The starting design was a helical minibinder of 66 residues that lay mainly with its first two helices against an Inovirus Gp2 family protein from Gammaproteobacteria. Nothing was measured: all structures and effects on binding were computed.

Target sequence: MTHSQHLPYGPLNQCYLDRIEATLMASLNTHPRLMVVRIDLRIPDNGQYSDNQLSYDTPTFFMNTGPNLISRFTKSLKAQVTAEQYAKLKKGKRVHPCDINFVWTREYSQNNKPHYHLALFVNRDRYHSLGNKNAPGSFAWIIKKAWASALGLPVDEFSTLVHIPENPIYALNHNAPHQMFLEQLYPVLNRLSYLAKEKTKIYGTGQRNFGCSNPKKMVLRG

Starting binder sequence: DEEEKFFEILLRLFKENGHFFDFIFELLLQRIKKESKKSNSKEAKKFDEKLEKLFDEFKEKRKEEQ

Modelled complex:
Amino acid sequence: MTHSQHLPYGPLNQCYLDRIEATLMASLNTHPRLMVVRIDLRIPDNGQYSDNQLSYDTPTFFMNTGPNLISRFTKSLKAQVTAEQYAKLKKGKRVHPCDINFVWTREYSQNNKPHYHLALFVNRDRYHSLGNKNAPGSFAWIIKKAWASALGLPVDEFSTLVHIPENPIYALNHNAPHQMFLEQLYPVLNRLSYLAKEKTKIYGTGQRNFGCSNPKKMVLRG
Amino acid sequence: DEEEKFFEILLRLFKENGHFFDFIFELLLQRIKKESKKSNSKEAKKFDEKLEKLFDEFKEKRKEEQ
């Protein structure tokens, strides 16, 4: 770190900030009307999914929490977005393409389970909101299906593992006047900087605490 | 006026999100270059100069606070 930072969340990881910046820049260049979506992804507690108390020796279900969990989530999400596009095109409907970029961070809950904070960068011309979080067909439901799929779980029983936090959606218009764009950008940068917080990360476990899309169009100079 | 509001918002953004300073500057330069290709106006050139001056002043303030 070349600069000391005095922030309400404590110190920030500059490497993570650089990656957030690159992802946001690439997303704006790809989709000038951008929706930034904050979601939290959770792992189920062992005893919450059975009718009875969970015995020590009897698992109630199988989960796939191995390596590449977030990659499986993002692949499933993108596959559903692509499938929706093909279905609409087959019916002769107009549909905007949607290249989804993301950043994620991992921290641990009180019961020592991983908890993921994600930001999704989505073409606002394709999805302008999350829609009804309980309705199949909404963008919120697409996200819930993707997470359940990544865990190998049925979405109908486990849809609440995707938590939609307060103020989950931000709109950016790269073609808006500069003043309006800065007003839009300000809350987005505040929200995204939270993902780079040092104090909630656990290091030395052999697992990554942060990841993002690989942006194609923009390389920020260091 | 609108230019004054723009710089007020920009200064606030730098003060509260200073860790994004280089990113914000780079992003604004890209936007300004895009508009300058559409317009070769004296106002756009003058705006670019004001923005670069503000960037230099902000860099100096950050050094003094360190």
């Amino acid at each position: 770190m070349t600069h000391s930072q005095h922030l309400p969340y404590g110190p920030l990881n500059q490497c993570y900030l650089d990656r957030i910046e690159a992802t946001l820049m690439a997303s704006l260049n790809t989709h000038p009307r951008l929706m930034v979506v904050r979601i939290d992804l959770r792992i189920p507690d062992n005893g919450q999914y059975s009718d009875n108390q969970l015995s020590y020796d009897t698992p109630t279900f199988f989960m796939n929490t191995g390596p590449n969990l977030i990659s499986r989530f993002t692949k499933s999400l993108k596959a559903q977005v692509t499938a929706e596009q093909y279905a609409k095109l087959k019916k002769g409907k107009r549909v905007h393409p949607c290249d989804i970029n993301f950043v994620w961070t991992r921290e641990y809950s009180q019961n020592n389970k991983p908890h993921y904070h994600l930001a999704l960068f989505v073409n606002r011309d394709r999805y302008h909101s999350l829609g009804n979080k309980n309705a199949p067909g909404s963008f919120a439901w697409i996200i819930k299906k993707a997470w359940a799929s990544a865990l190998g779980l049925p979405v109908d029983e486990f849809s609440t593992l995707v938590h939609i936090p307060e103020n989950p959606i931000y709109a950016l218009n790269h073609n808006a006047p500069h003043q309006m764009f800065l007003e839009q950008l300000y809350p987005v940068l505040n929200r995204l900087s939270y993902l780079a917080k040092e104090k909630t990360k656990i290091y030395g476990t052999g697992q990554r605490n942060f990841g993002c899309s690989n942006p194609k169009k923009m390389v920020l100079r260091g | 006026d609108e230019e004054e509001k723009f710089f007020e918002i920009l200064l606030r953004l730098f003060k509260e999100n200073g860790h994004f300073f280089d990113f914000i500057f780079e992003l604004l330069l890209q936007r300004i270059k895009k508009e300058s290709k559409k317009s070769n106006s004296k106002e756009a050139k003058k705006f670019d100069e004001k923005l670069e001056k503000l960037f230099d002043e902000f860099k100096e303030k950050r050094k003094e606070e360190q």

Binder helix 1 laid F6, I9, L10 and L13 along the target helix bearing H178, L182 and Y186, while binder E16 and N17 hydrogen-bonded to target Y186 and N190. Binder F20, F23 and I24 covered a largely hydrophobic patch around target L17, M25 and L189, and binder R31 and E35 made hydrogen bonds near target H174 and H178. Each variant was compared with the reference, the best binder up to that point.

With E to S at position 2, L to I at position 13, D to K at position 22 and E to D at position 26, the binder was predicted to bind more avidly. Binder I13 kept the leucine's contacts with target L182 and Y186, and the other new residues only grazed the target. Binder N17 and F20 newly engaged target Y186, which may explain the gain. All four mutations were carried forward.

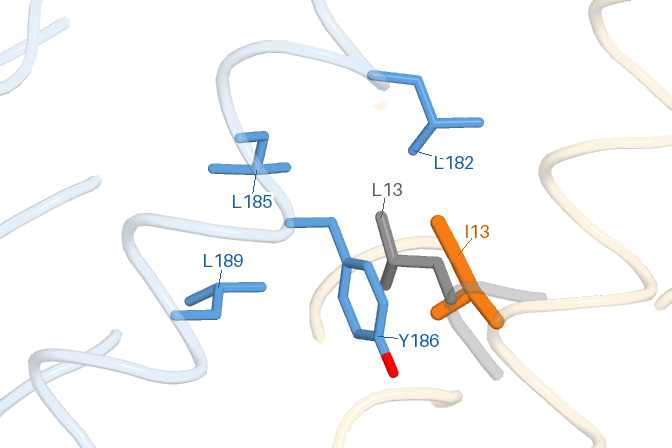
L to I at position 13 beside target L182 and Y186, with the old side chain gray, the new one orange and target residues blue. Here and below, any dashes link polar atoms that lie close in one sampled model; the text goes by what most predictions agree on, which may be fewer bonds.

Under N to A at position 17 and I to L at position 24, computed affinity moved downward. Binder L24 still met target L189, but alanine lost the asparagine's hydrogen bond and packing with target Y186, and binder F20 also left that ring. The looser hold on the tyrosine was the likelier cause.

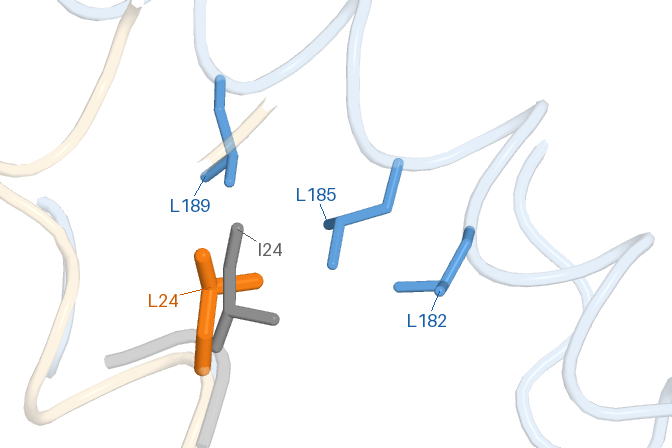
I to L at position 24, with target L182, L185 and L189.

Once K to L at position 5, L to I at position 10, N to L at position 17 and R to M at position 31 were in the sequence, predicted affinity was far lower. The binder could not be placed reliably. The old residues had contacted target Q179, L182, Y186 and the region around H174, so the cause could not be localized.

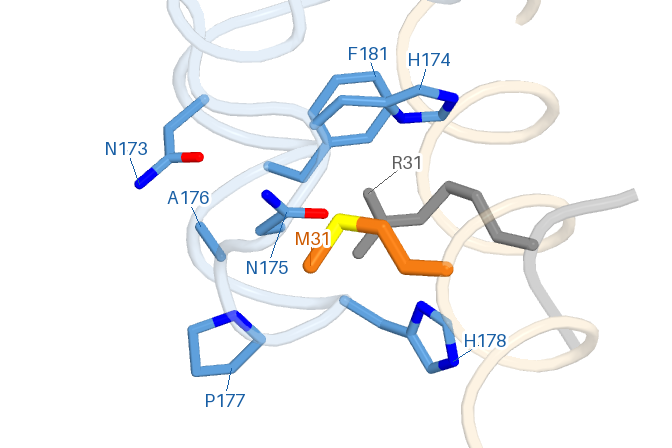
R to M at position 31 near target H174 and H178, with the variant laid onto the reference pose.

Together, L to H at position 10, F to M at position 23, E to F at position 35 and F to G at position 47 were a large loss for modelled binding. No dependable pose emerged. Histidine put a polar ring where leucine had met target L182, phenylalanine could not keep the glutamate's hydrogen bond to target H178, and glycine may have destabilized binder helix 3.

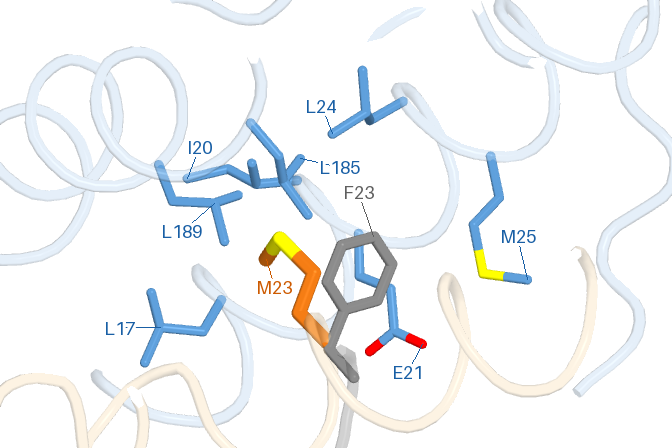
F to M at position 23, with target E21, L24, M25 and L189.

With L to T at position 27 and Q to W at position 30, the binder was expected to bind less avidly. The smaller, more polar threonine retained target M25 and F181 but lost H174 and L185. Tryptophan picked up target H174, apparently without making up the difference.

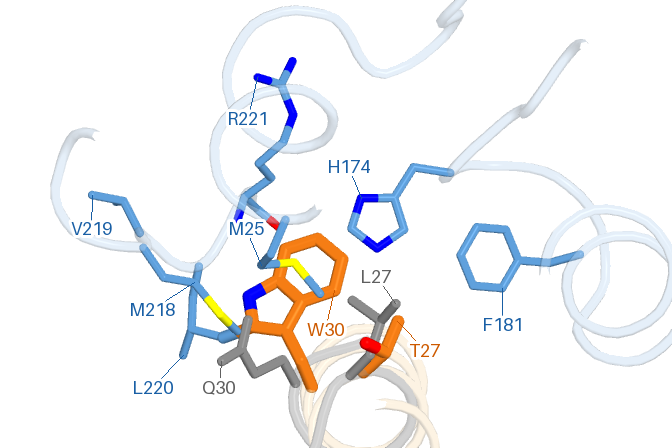
L to T at position 27 and Q to W at position 30, with target M25, H174 and F181.

Under F to A at position 23 and F to D at position 47, predicted affinity fell sharply. The binder's placement became uncertain. One ring had covered target E21, L24, M25 and L189, and the other had touched target H178. Replacing them with a methyl group and a charge plausibly weakened the interface, the binder's fold or both.

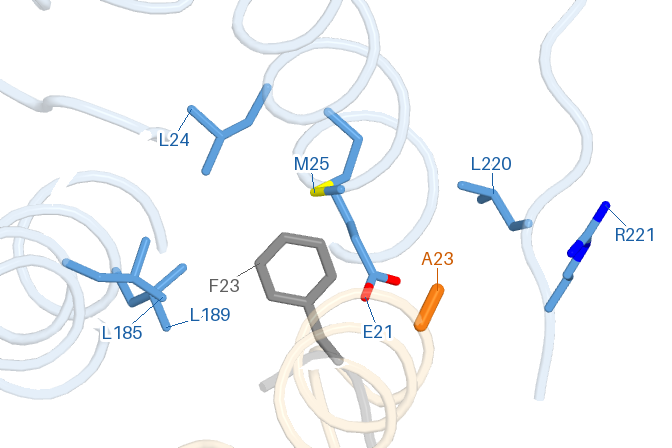
F to A at position 23, with target L24, M25 and L189.

Once L to G at position 10, E to G at position 16, N to Y at position 17 and K to W at position 22 were present, computed affinity was much lower. Binder positions 10 and 13 lost target L182, and positions 16 and 17 lost their hydrogen bonds to target Y186, the new tyrosine resting on target L7 instead. The glycines may also have loosened helix 1.

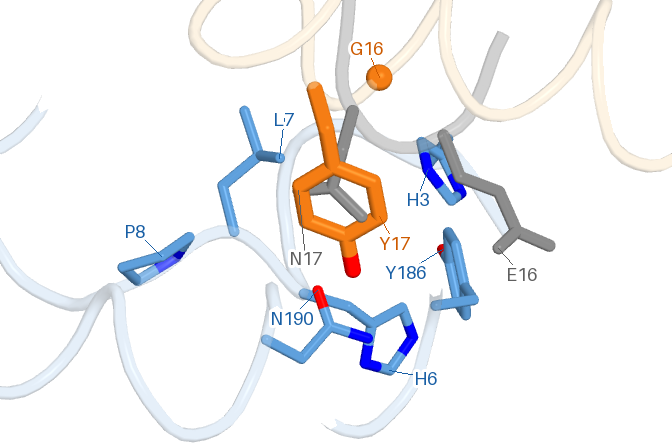
N to Y at position 17 and E to G at position 16, with target L7, Y186 and N190.

The pairing of L to R at position 27 and E to P at position 35 was a loss for predicted binding. The pose shifted, arginine kept only target M25 of the leucine's partners, and proline gave up target H178. A charge probably suited this hydrophobic surface poorly, and proline tends to disrupt helices.

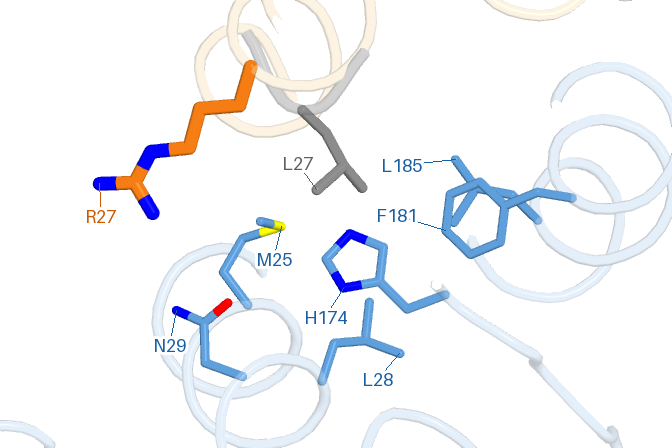
L to R at position 27, with target M25, H174, F181 and L185.

With F to I at position 6, E to D at position 16, F to V at position 23 and F to L at position 47, the modelled binder bound more avidly. In a shifted pose, binder V23 covered less of the target but formed a backbone hydrogen bond to target E21. Binder D16 kept the hydrogen bond to target Y186 and, along with binder R12, now lay against the ring. These gains apparently outweighed binder I6 leaving target L182 and binder L47 leaving target H178. No mutation could be credited alone, and all four entered the reference.

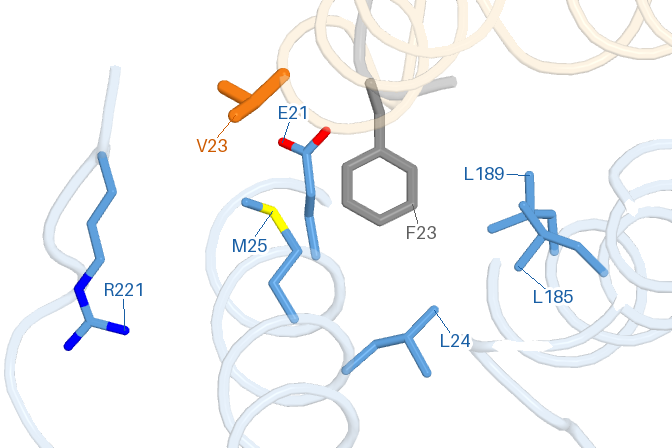
F to V at position 23, with target E21, L24 and M25.

Under I to R at position 6 and V to K at position 23, computed affinity dropped steeply. Arginine still met target H178 and Q179, and lysine still met target E21 and M25, so the contacts did not explain the result. The cost of partly burying charges was one possibility.

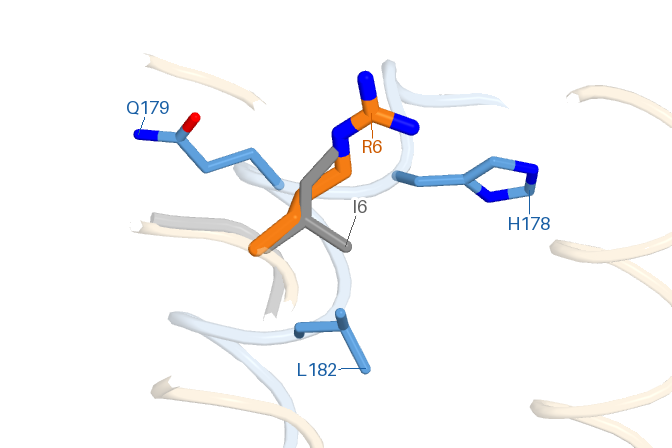
I to R at position 6, with target H178, Q179 and L182.

Once R to E at position 12 and I to M at position 32 were introduced, predicted affinity was far lower. Glutamate stayed against target Y186, while methionine kept target H178 but lost L182. Either the charge reversal or the lost hydrophobic packing could have mattered, although the contact change was small for so large a fall.

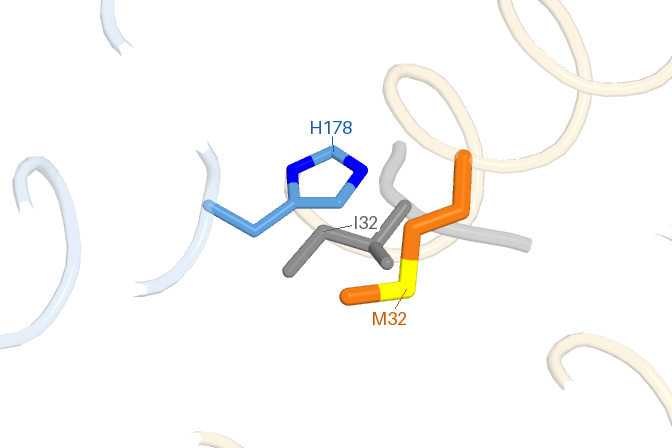
I to M at position 32 beside target H178, with the old binder laid onto the new pose.

In combination, N to Y at position 17 and K to R at position 34 were a gain for modelled binding. Tyrosine preserved the asparagine's hydrogen bond to target N190 and spread its ring across target Y186, L189 and N190. Arginine reached target G222, whereas lysine had had no steady partner. Both were carried forward. The same tyrosine had earlier accompanied a large loss, suggesting that the pose or the other mutations mattered.

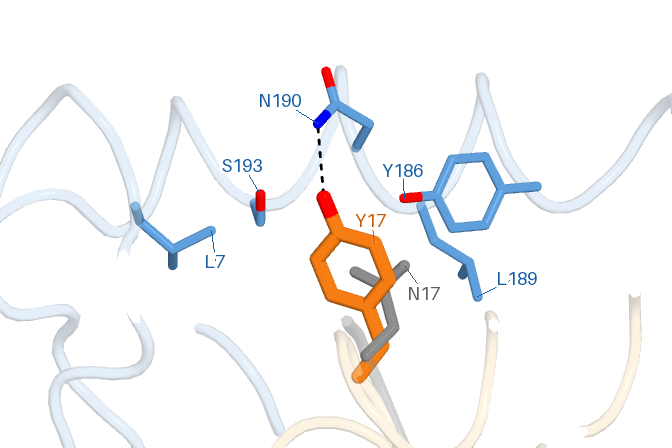
N to Y at position 17, with target Y186, L189 and N190.

With D to L at position 16 and I to R at position 24, the binder was predicted to bind far less avidly. No reliable complex was obtained. Leucine could not supply the aspartate's hydrogen bond to target Y186, and arginine may have been too long or polar for the isoleucine's place against target E21 and M25.

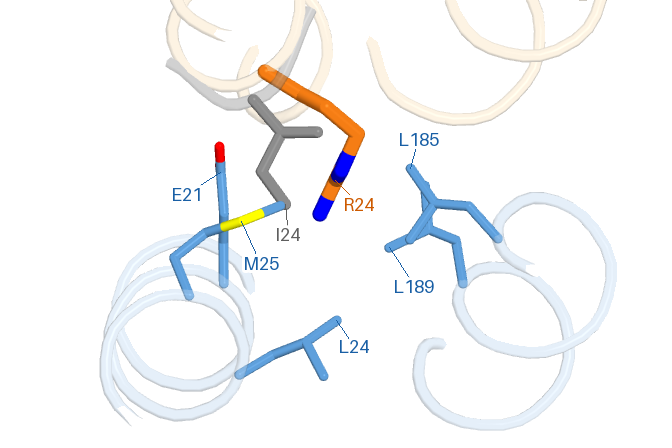
I to R at position 24, with target E21, L24 and M25.

Under I to K at position 24 and R to V at position 31, expected affinity moved far downward. The pose was again unresolved. Valine could not reproduce the arginine's hydrogen bonds to target H174, and lysine put a charge where isoleucine had packed against target M25. Nearby target E21 evidently did not rescue the variant.

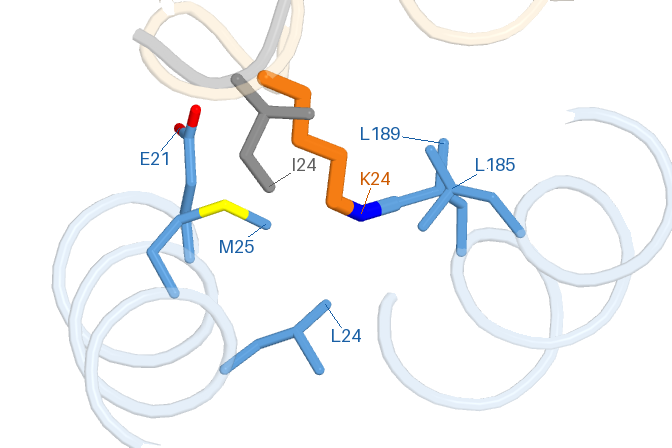
I to K at position 24, with target E21, M25 and L189.

Once E to V at position 3, I to L at position 13, F to Y at position 21 and V to I at position 23 were in place, computed affinity was much lower. Binder V3 stayed clear of the target and binder L13 kept the isoleucine's partners. However, binder F21 had nestled among target L17, E21, L189 and S193, whereas tyrosine only brushed E21. The pose shifted, binder I23 reached target L24 and M25, and binder F20 lost target Q5, L12 and Q14. The added hydroxyl or the bulkier isoleucine may have displaced both rings.

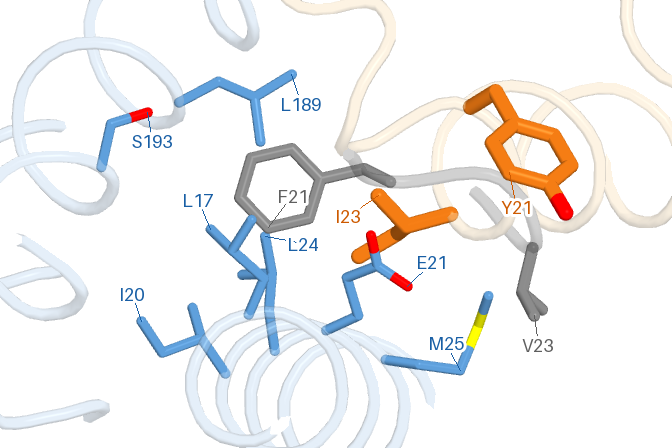
V to I at position 23 and F to Y at position 21, with target L17, E21, M25 and L189.

Taken together, R to S at position 31 and S to N at position 39 made little difference to predicted binding. Serine traded the arginine's bonds to target H174 for one to H178, binder N39 stayed off the interface, and binder R34 lost target G222. Arginine at position 31 thus appeared replaceable in this pose, pointing to position 24 in the earlier variant that changed both. The reference was retained.

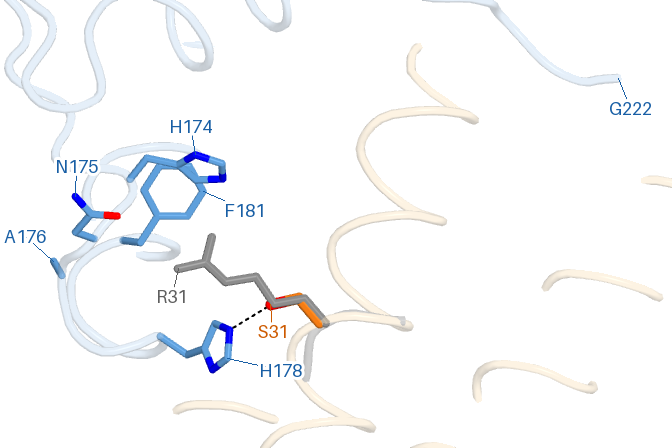
R to S at position 31, with target H174 and H178.

The best design was the variant that introduced Y17 and R34 into the binder. It also carried S2, I6, I13, D16, K22, V23, D26 and L47, had a confidently modelled interface, and was predicted to bind far better than the starting design.

Final binder sequence: DSEEKIFEILLRIFKDYGHFFKVIFDLLLQRIKRESKKSNSKEAKKLDEKLEKLFDEFKEKRKEEQ

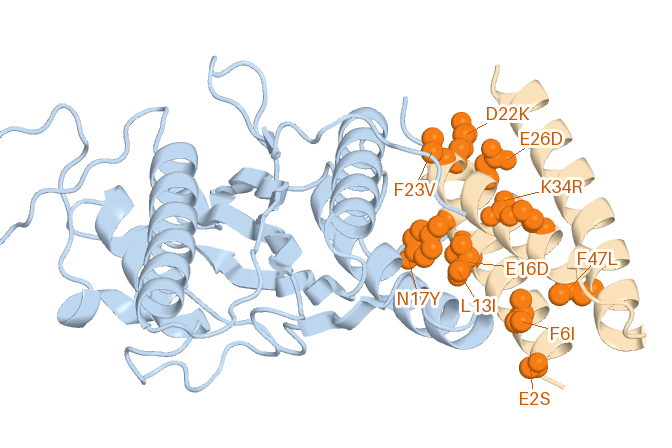
The final complex, with the target pale blue, the binder pale orange and side chains that differ from the start as orange spheres.

Overall, the predictions favored aliphatic side chains at binder positions 6, 9, 10, 13, 28 and 32, along the target helix from H178 to Y186. Around target Y186 and N190, they favored residues that both pack and hydrogen-bond, namely binder R12, D16 and Y17. The preferred arrangement also had phenylalanines at binder positions 20 and 21 against target L17 and its surroundings, and compact hydrophobic residues at positions 23 and 24, with backbone hydrogen bonds to target E21. Position 31 tolerated serine as well as arginine. Because mutations always came in groups, the features to avoid remained inferences: charges at binder positions 6, 23, 24, 27 or 47, glycine or proline within the helices, and changes that pulled the binder away from target L182 or dislodged the two phenylalanines.